# A nanobody against the Spo0A C-terminal domain

The target was sporulation initiation factor Spo0A C terminal, from unclassified Caudoviricetes.

Target sequence: MNNRDEIKQELIGLGFNVNSKGIAYFIDAIEYIKENTLEWETMTIYEFIAKKHNSTISRVERTMRFAIEPAIKNIQEKYRYYYKINTSKFLNLIRIQMI

Starting nanobody, numbered sequentially rather than by an antibody scheme: QVQLQESGGGLVQAGESLRLSCAASGGRLTNYAVGWFRQAPGKEREFVASIKDFGLPIYAMDFVKGRFTISRDNSKNTLYLQMNSLKPEDTAVYYCAAGPLLSRVRRPEEYDYWGQGTQVTVSS

Backbone model:
């Protein structure tokens, strides 16, 4: 099983829809963070994904914002972070685990 | 709630390899920080390696570097420890443990769930 399949299965386990375009974008984002642990801005990640998928930053942001919605409760429980979750906070919670 | 069962220990010669398994039930390993600890006779339980969400491994720095590989198979809900180039000083009971994702993974007191342990004995 390759690394992207592992990431996908963990995202599905959190409640991400397996067939959504957004799950592919989150896979790309997590791979980006693994390779760029010390340096990250959400806008840079959106730019990377937009270029990779021939899309725009606005469309990527919206697609990811929509895709994370069914997973928010599980993300809060998994990280014991009981505040509002957006894409940037979720990616930062993951980054913290890598330090 | 999660239950852990180690296997794969045994007696081996120095320089040989051994693979430990930790099967989990009652919970998904991806929801925990999971890791391996070991305890040699007369010593305290010490950190070997852990793995967190999305597969990032963390190793004890000085004495396991490059010889041990931690991995997880999410479809089997099982944690592994591949131990290569084994030395007599690796002789210990090896424990699988699971705790909160934001815990200090090197500290055994941060882990809520423990397996029974599997004995690894490395003869010279």
């Amino acid at each position: 099983m390759n690394n992207r399949d592992e990431i996908k299965q963990e995202l599905i386990g959190l409640g991400f829809n397996v067939n959504s375009k957004g799950i592919a974008y989150f896979i790309d984002a997590i791979e980006y963070i693994k390779e760029n642990t010390l340096e990250w801005e959400t806008m840079t990640i959106y730019e990377f994904i937009a270029k990779k998928h021939n899309s725009t930053i606005s469309r990527v942001e919206r697609t990811m914002r929509f895709a994370i919605e069914p997973a928010i409760k599980n993300i809060q429980e998994k990280y014991r972070y009981y505040y509002k979750i957006n894409t940037s906070k979720f990616l930062n919670l993951i980054r913290i685990q890598m330090i | 709630q999660v239950q852990l069962q180690e296997s794969g220990g045994g007696l081996v010669q120095a320089g040989e390899s051994l693979r430990l398994s930790c099967a989990a039930s009652g919970g998904r390993l991806t929801n925990y920080a999971v890791g391996w600890f070991r305890q040699a006779p007369g010593k305290e339980r010490e950190f070997v390696a852990s793995i967190k969400d999305f597969g990032l491994p963390i190793y004890a720095m000085d004495f396991v570097k490059g010889r041990f590989t931690i991995s997880r198979d999410n479809s089997k809900n099982t944690l592994y420890l591949q131990m290569n180039s084994l030395k007599p000083e690796d002789t210990a009971v090896y424990y699988c443990a699971a705790g909160p994702l934001l815990s200090r993974v090197r500290r055994p007191e941060e882990y809520d769930y423990w397996g029974q342990g599997t004995q690894v004995t490395v003869s010279s």

All structures and binding effects here were computed, not measured, and may be mistaken.

## The middle of CDR2

The first mutant changed the binder's phenylalanine 54 to leucine. The ring had rested against target Ile7, Glu10, Leu11, Ile30, Phe90 and Ile94, while its backbone hydrogen-bonded to Glu10 and Lys34. The mutant ranked lower than the starting sequence and had no reliable bound pose. With the loop as it stood, leucine probably filled this largely hydrophobic pocket less well.

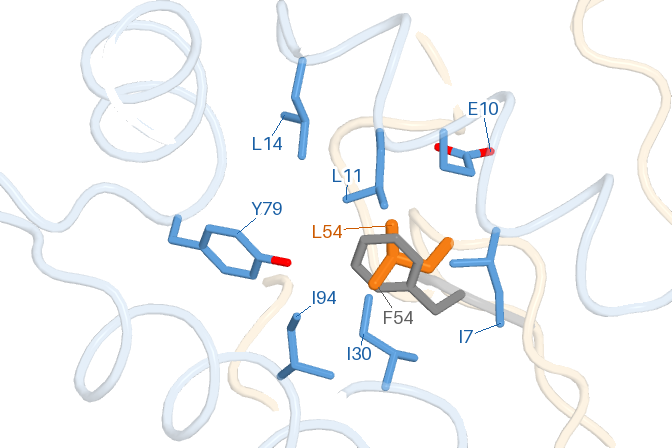
Phenylalanine 54 (gray) to leucine (orange), with target residues including Ile7, Leu11 and Ile94 in blue. Throughout, dashed lines are the polar contacts of just the one model drawn; the text follows the consensus of the predictions, so the two can differ.

The next combined phenylalanine 54 to proline with glycine 55 to leucine, replacing the pocket residue and a neighbor that only grazed target Glu10. Predicted affinity was lower. The complex could not be modelled with confidence, perhaps because both mutations restricted the backbone as well as removing the aromatic ring.

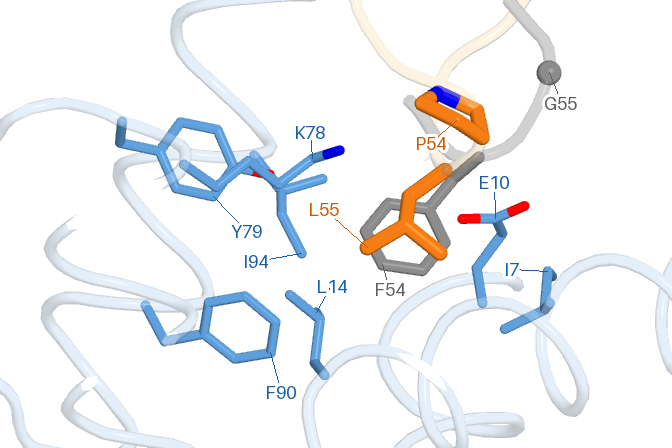
Phenylalanine 54 to proline and glycine 55 to leucine, near target Ile7, Glu10 and Ile94.

Phenylalanine 54 to tyrosine was paired with leucine 56 to glutamate, where the leucine had leaned on target Met98. The calculation disfavored the pair and gave no dependable pose. Either a hydroxyl in the pocket or a charge beside methionine could have been costly to bury.

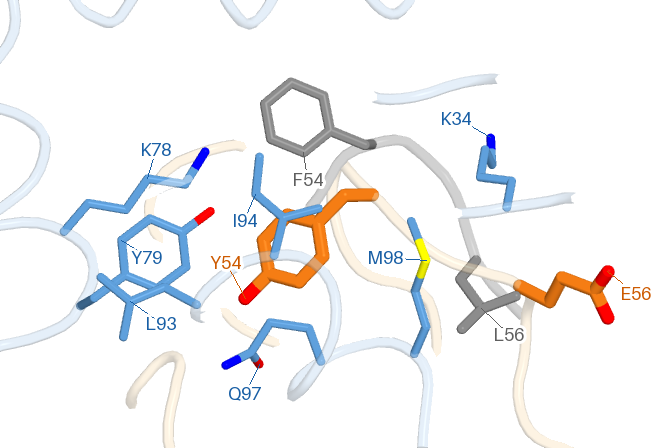
Phenylalanine 54 to tyrosine and leucine 56 to glutamate, overlaid on the earlier pose near target Lys34, Ile94 and Met98.

## Around target Lys78, Tyr79 and Arg80

Aspartate 53 to serine, in CDR2, came with aspartate 112 to glutamate, in CDR3. Asp53 had touched target Lys78 and Tyr79, hydrogen-bonding to the latter, whereas Asp112 had no lasting contact. This mutant ranked higher and became the parent sequence, the basis for further mutations. Ser53 hydrogen-bonded to target Tyr79 and Gln97, Glu112 formed a salt bridge with target Arg80, and binder Pro100 settled against that arginine. Glutamate's extra methylene plausibly supplied the reach, although neither mutation was tested alone.

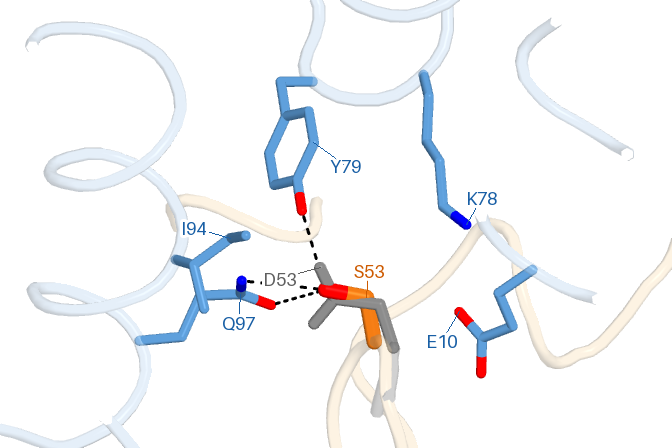
Aspartate 53 to serine, with target Lys78, Tyr79 and Gln97.

Leucine 101 to isoleucine altered a CDR3 side chain lying against target Lys78 and Tyr79. It was computed to be favorable and was kept. Ile101 had the same partners, but elsewhere binder Asn31 met target Lys78, and binder Lys52 hydrogen-bonded to the backbone of target Gln97. Binder Ser53 traded its side-chain bonds to Tyr79 and Gln97 for one to Lys78, and Phe54 lost target Phe90. Branching nearer the backbone may have subtly reseated the loops.

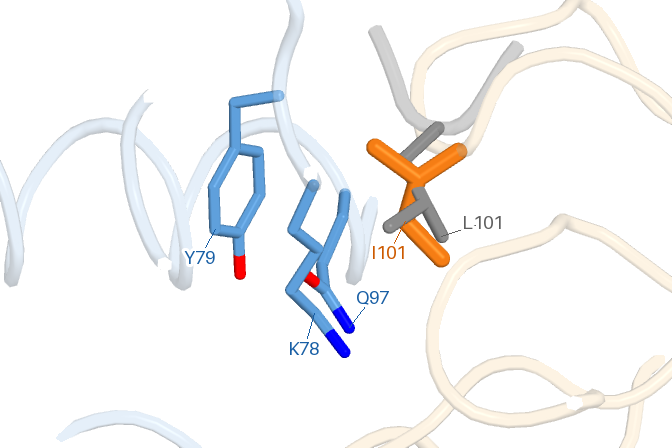
Leucine 101 to isoleucine, beside target Lys78, Tyr79 and Gln97.

## The hydrophobic pocket and its surroundings

Phenylalanine 54 to leucine was then combined with proline 100 to asparagine. The ring occupied the pocket, now also touching target Leu14, and the proline lay against target Arg80. Predicted affinity was far lower than for the parent sequence. No trustworthy pose emerged, and packing may have suffered at both sites.

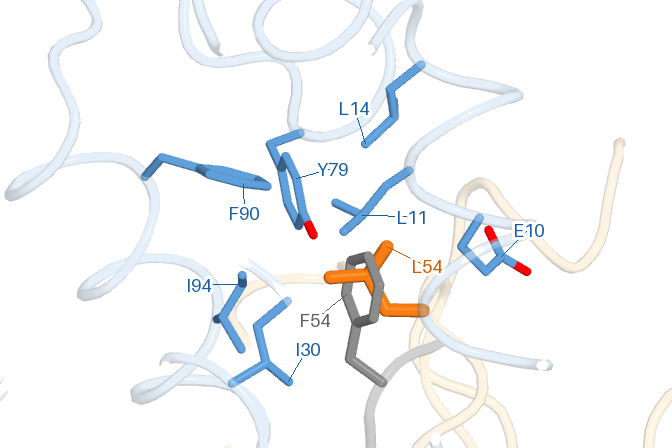
Phenylalanine 54 to leucine, among target Leu11, Leu14, Ile30 and Ile94.

Another mutant joined phenylalanine 54 to leucine, in the pocket, with isoleucine 58 to threonine, at a position without regular target contact. It ranked far lower. Leu54 reached target Ile7, Glu10 and Ile94, but lacked the ring's contacts with Leu11, Leu14 and Ile30 and both backbone hydrogen bonds. Thr58 added no contact to offset what looked like a poorly filled pocket.

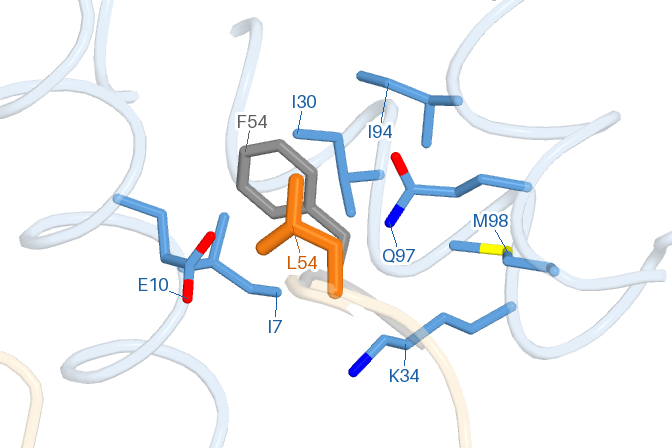
Phenylalanine 54 to leucine, with target Ile7, Glu10 and Ile94.

Serine 53 to valine was tried with proline 100 to valine. The serine had hydrogen-bonded to target Lys78 and, through its backbone, Gln97; the proline had touched target Arg80. The calculation strongly disfavored this mutant, leaving its placement uncertain. Valine has no hydroxyl to offer Lys78, which may have been part of the cost.

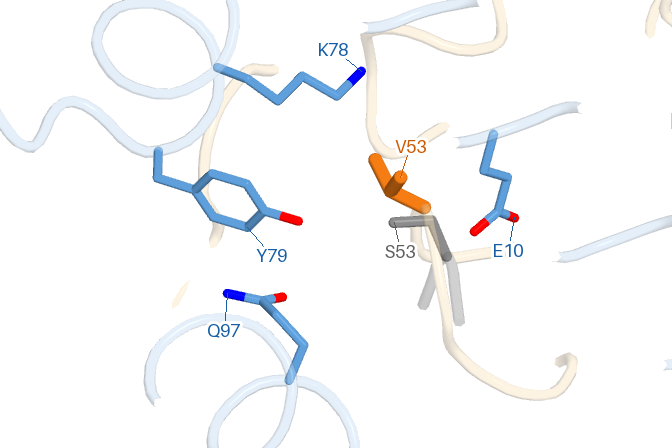
Serine 53 to valine, near target Lys78, Tyr79 and Gln97.

Phenylalanine 54 to leucine was also made alone in this parent sequence, removing the ring from among target Ile7, Leu11, Leu14, Ile30 and Ile94. It was computed to be very unfavorable, with no convincing pose. Here the mutation sufficed for a large loss, presumably because this version of the loop could not seat the smaller side chain well.

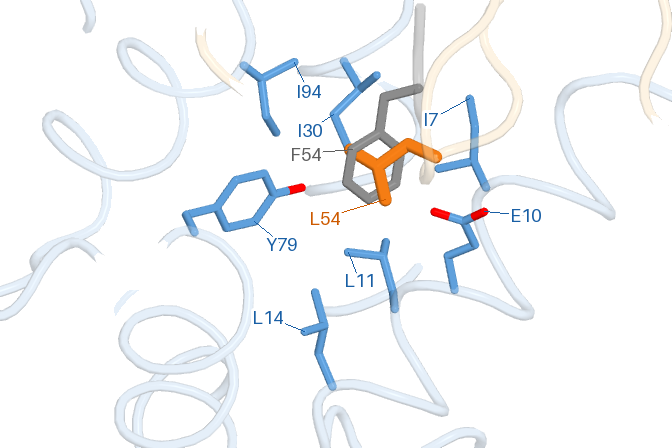
Phenylalanine 54 to leucine, surrounded by target Ile7, Leu11, Leu14 and Ile30.

## CDR1

Arginine 28 to aspartate accompanied threonine 30 to isoleucine. Arg28 had no consistent partner, while Thr30 touched target Glu10 and made a backbone hydrogen bond to target Lys78. The pair ranked far below the parent sequence. Ile30 preserved both interactions and Asp28 made none, although binder Asn31 lost Lys78. These small contact changes did not readily explain so large a drop.

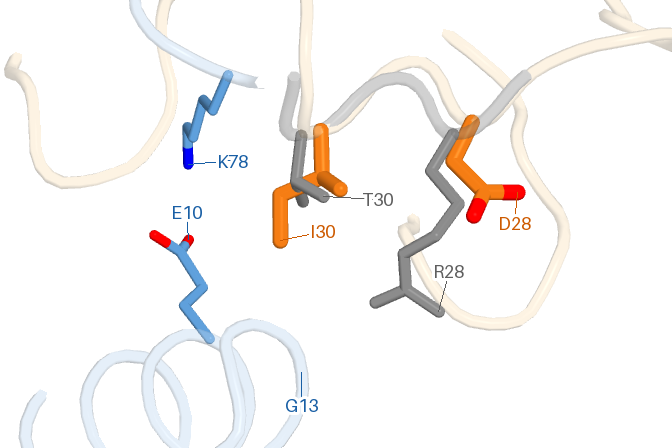
Arginine 28 to aspartate and threonine 30 to isoleucine, with target Glu10, Gly13 and Lys78.

## Between target Arg80 and Gln97

Serine 53 to methionine and proline 100 to lysine replaced the hydrogen-bonding partner of target Lys78 and Gln97 and the ring beside target Arg80. Predicted affinity was much lower. Met53 lay against target Tyr79, Ile94 and Gln97 without those bonds, and Lys100 stayed by Arg80. Binder Phe54 regained target Phe90, but binder Leu102 lost target Ile96. Missing hydrogen bonds and adjacent positive charges could both have contributed.

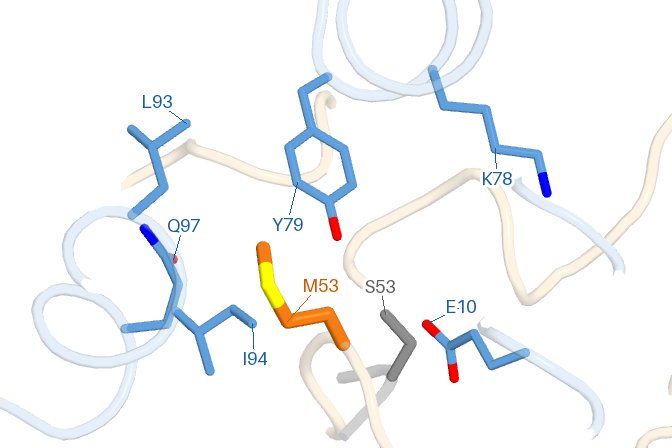
Serine 53 to methionine, beside target Tyr79, Ile94 and Gln97.

Proline 100 to asparagine, by itself, changed only the residue resting on target Arg80. The calculation strongly disfavored it. Asn100 still touched the arginine, and binder Ser53 gained a hydrogen bond to target Gln97, yet binder Leu102 came away from target Ile96 and Gln97. This suggested that proline's rigidity held CDR3 in a shape that presented Leu102 to the target helix.

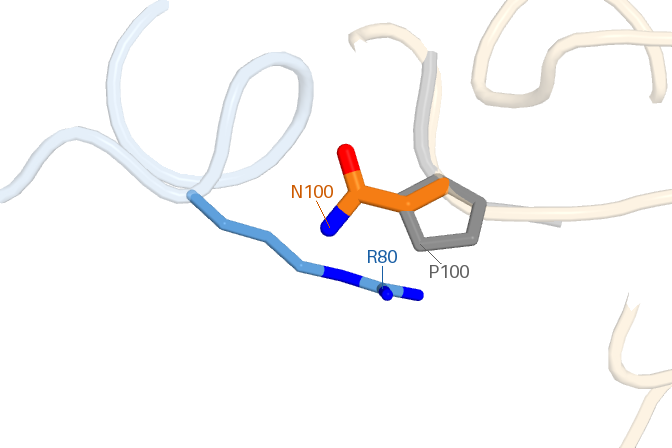
Proline 100 to asparagine, next to target Arg80.

## CDR2 and the target helices

Phenylalanine 54 to histidine exchanged the ring contacting target Ile7, Leu11, Leu14, Ile30 and Ile94 for a smaller, more polar one. The mutant ranked far lower and could not be placed reliably. Those aliphatic side chains would probably have left histidine's nitrogens without hydrogen-bond partners.

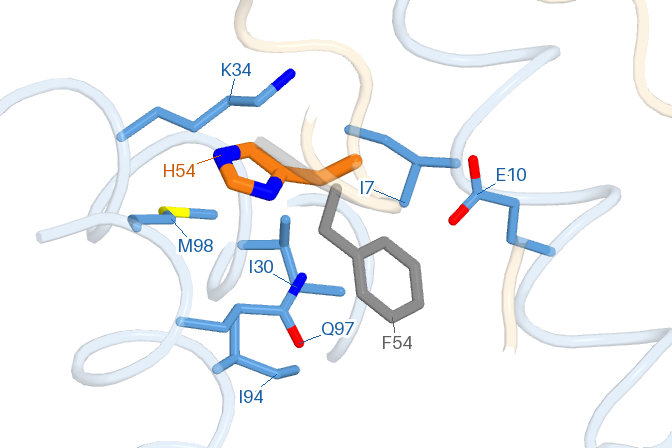
Phenylalanine 54 to histidine, overlaid on the earlier pose among target Ile7, Ile30 and Ile94.

Phenylalanine 54 to leucine was next paired with proline 57 to glycine. Phe54 had filled the pocket, while Pro57 made no sustained target contact. Predicted affinity was higher, and both mutations entered the parent sequence. Leu54 touched target Leu11 and Ile94 and kept the backbone bond to Glu10. Target Lys34 now bonded to the backbone of binder Gly55, and binder Leu56 reached Ile94. At target Gln97, binder Ser53 swapped a backbone bond for a side-chain one, and Lys52 lost its packing. Gly57 itself stayed off the target. Since leucine alone had been strongly disfavored in the same background, glycine probably freed the loop to settle differently, with Leu54 and Leu56 sharing the hydrophobic surface.

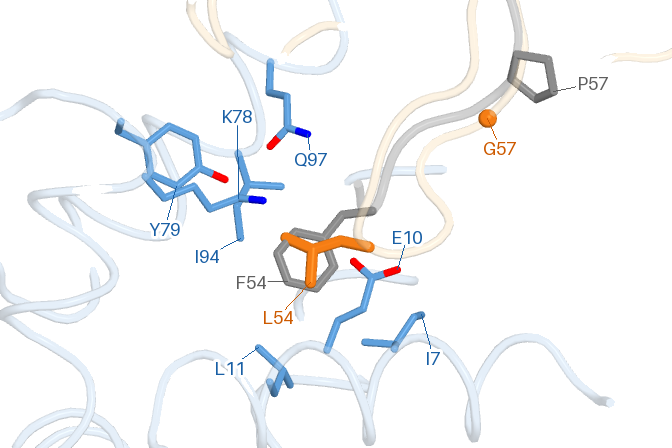
Phenylalanine 54 to leucine and proline 57 to glycine, with target Glu10, Leu11, Ile94 and Gln97.

Leucine 54 to arginine came with glutamate 112 to aspartate. The leucine had contacted target Leu11 and Ile94, and the glutamate had bridged to target Arg80. This combination was computed to be highly unfavorable and yielded no credible pose. A charge would likely have suited the pocket poorly, and the shorter acid may have fallen short of Arg80.

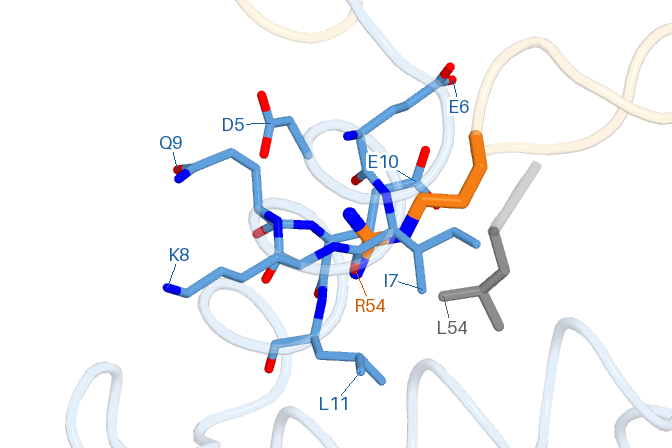
Leucine 54 to arginine, overlaid on the earlier pose beside target Ile7, Glu10 and Leu11.

## CDR3

Isoleucine 101 to threonine and leucine 102 to proline changed neighbors that both touched target Tyr79 and Gln97, with Ile101 also meeting Lys78 and Leu102 meeting Ile96. The mutant ranked much lower. Its binding geometry was unresolved, but reduced hydrophobic bulk and a new backbone constraint were plausible causes.

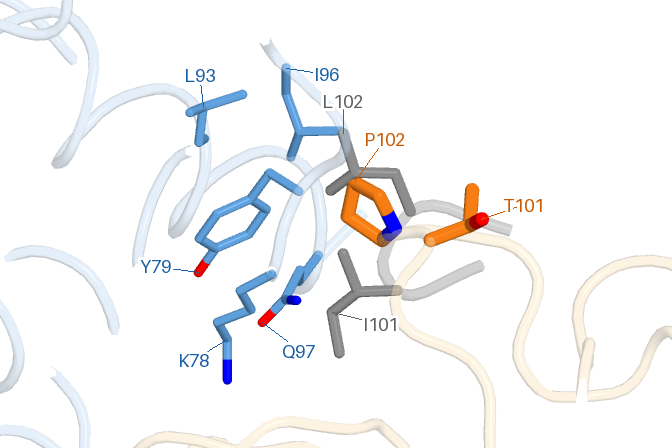
Isoleucine 101 to threonine and leucine 102 to proline, near target Tyr79, Ile96 and Gln97.

Proline 100 to aspartate, beside target Arg80, was combined with leucine 102 to valine, against target Tyr79, Ile96 and Gln97. Predicted affinity was far lower, and no well-defined complex resulted. Any attraction between aspartate and arginine apparently failed to repay the loss of proline's rigidity, leucine's reach, or both.

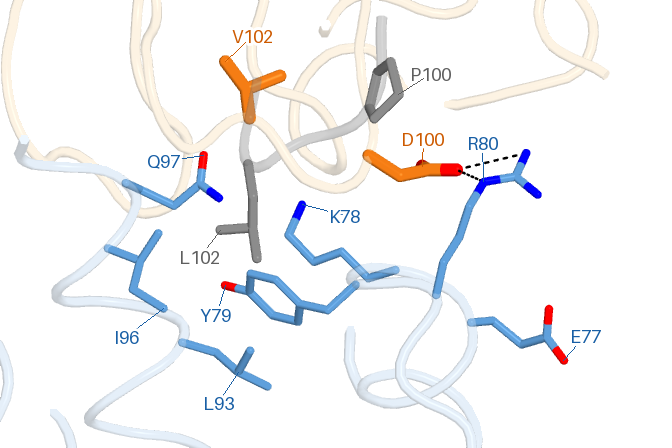
Proline 100 to aspartate and leucine 102 to valine, with target Tyr79, Arg80 and Ile96.

## Across the binding loops

Asparagine 31 to tyrosine was made alongside leucine 56 to tyrosine. Asn31 had rested on target Lys78, and Leu56 on target Ile94, Gln97 and Met98. The calculation heavily disfavored the pair. The larger rings may have crowded the interface, though without a reliable pose neither could be singled out.

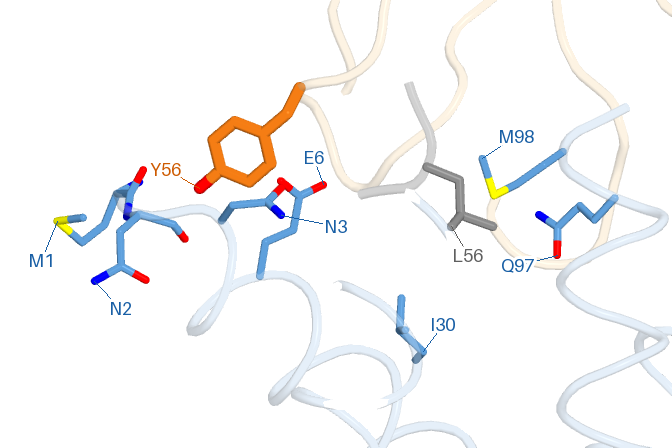
Leucine 56 to tyrosine, overlaid on the earlier pose with target Asn3, Gln97 and Met98.

Leucine 54 to phenylalanine was coupled with leucine 102 to threonine. Leu54 had touched target Leu11 and Ile94, and Leu102 target Tyr79, Ile96 and Gln97. The mutant ranked lower, so the parent sequence stood. Phe54 recovered packing against target Ile7, Glu10 and Ile30, but Thr102 held no stable contact. Binder Lys52, Gly55 and Leu56 also lost their respective interactions with target Met98, Lys34 and Ile94. A fuller pocket seemingly did not offset the losses in both loops.

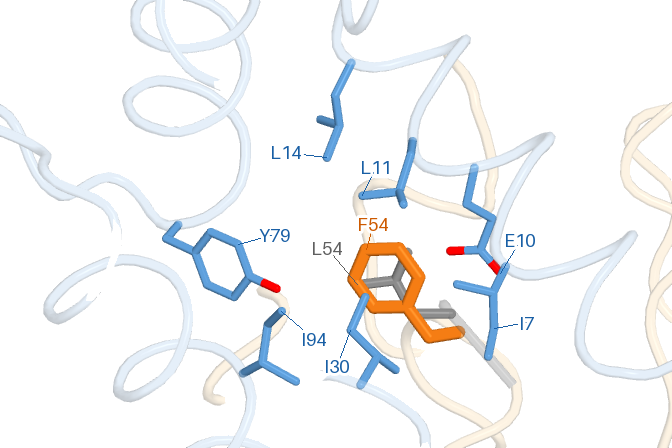
Leucine 54 to phenylalanine, among target Ile7, Leu11, Ile30 and Ile94.

## The whole interface

The best design carried aspartate 53 to serine, phenylalanine 54 to leucine, proline 57 to glycine, leucine 101 to isoleucine and aspartate 112 to glutamate. It ranked far higher than the start, with a confidently predicted interface.

Final sequence: QVQLQESGGGLVQAGESLRLSCAASGGRLTNYAVGWFRQAPGKEREFVASIKSLGLGIYAMDFVKGRFTISRDNSKNTLYLQMNSLKPEDTAVYYCAAGPILSRVRRPEEYEYWGQGTQVTVSS

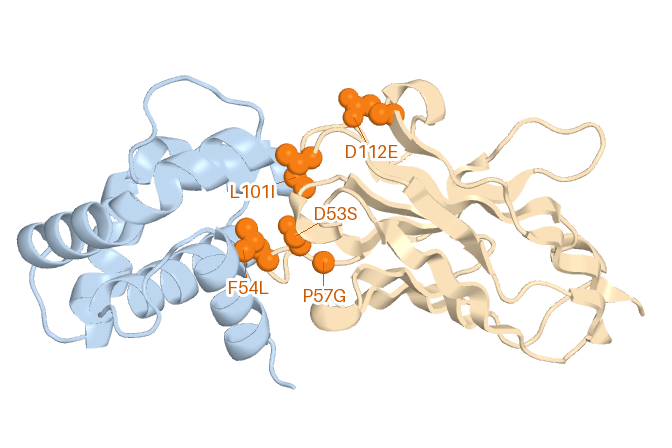
The final complex, with the target pale blue, the binder pale orange and side chains that differ from the start as orange spheres.

The predictions favored a binder that covered the target's hydrophobic helical surface with nonpolar CDR2 side chains: Leu54 against Leu11 and Ile94, and Leu56 against Ile94 and Met98. The choice at position 54 depended on the loop. Phenylalanine was preferred while Pro57 remained, and leucine was favored only with Gly57. Nearby, a small hydroxyl side chain at binder position 53 suited target Lys78 and Gln97, and Gly55 offered its backbone to target Lys34.

In CDR3, the calculation favored proline at 100, isoleucine at 101 and leucine at 102, spread over target Lys78, Tyr79, Arg80, Ile96 and Gln97, with an acid at 112 long enough to reach Arg80. The unchanged residues also contributed contacts: binder Thr30 and Asn31 met target Lys78, and Lys52 met target Gln97 and Met98. In the framework, which was never varied, Arg72 formed salt bridges with target Glu6 and Glu10, and Asn74 hydrogen-bonded to Glu10.

The predictions argued against polar or charged side chains at binder position 54 and against replacing Pro100. They also disfavored mutants with nonpolar residues at 53, glutamate or tyrosine at 56, or shorter side chains at 102, although that evidence came only from paired mutations.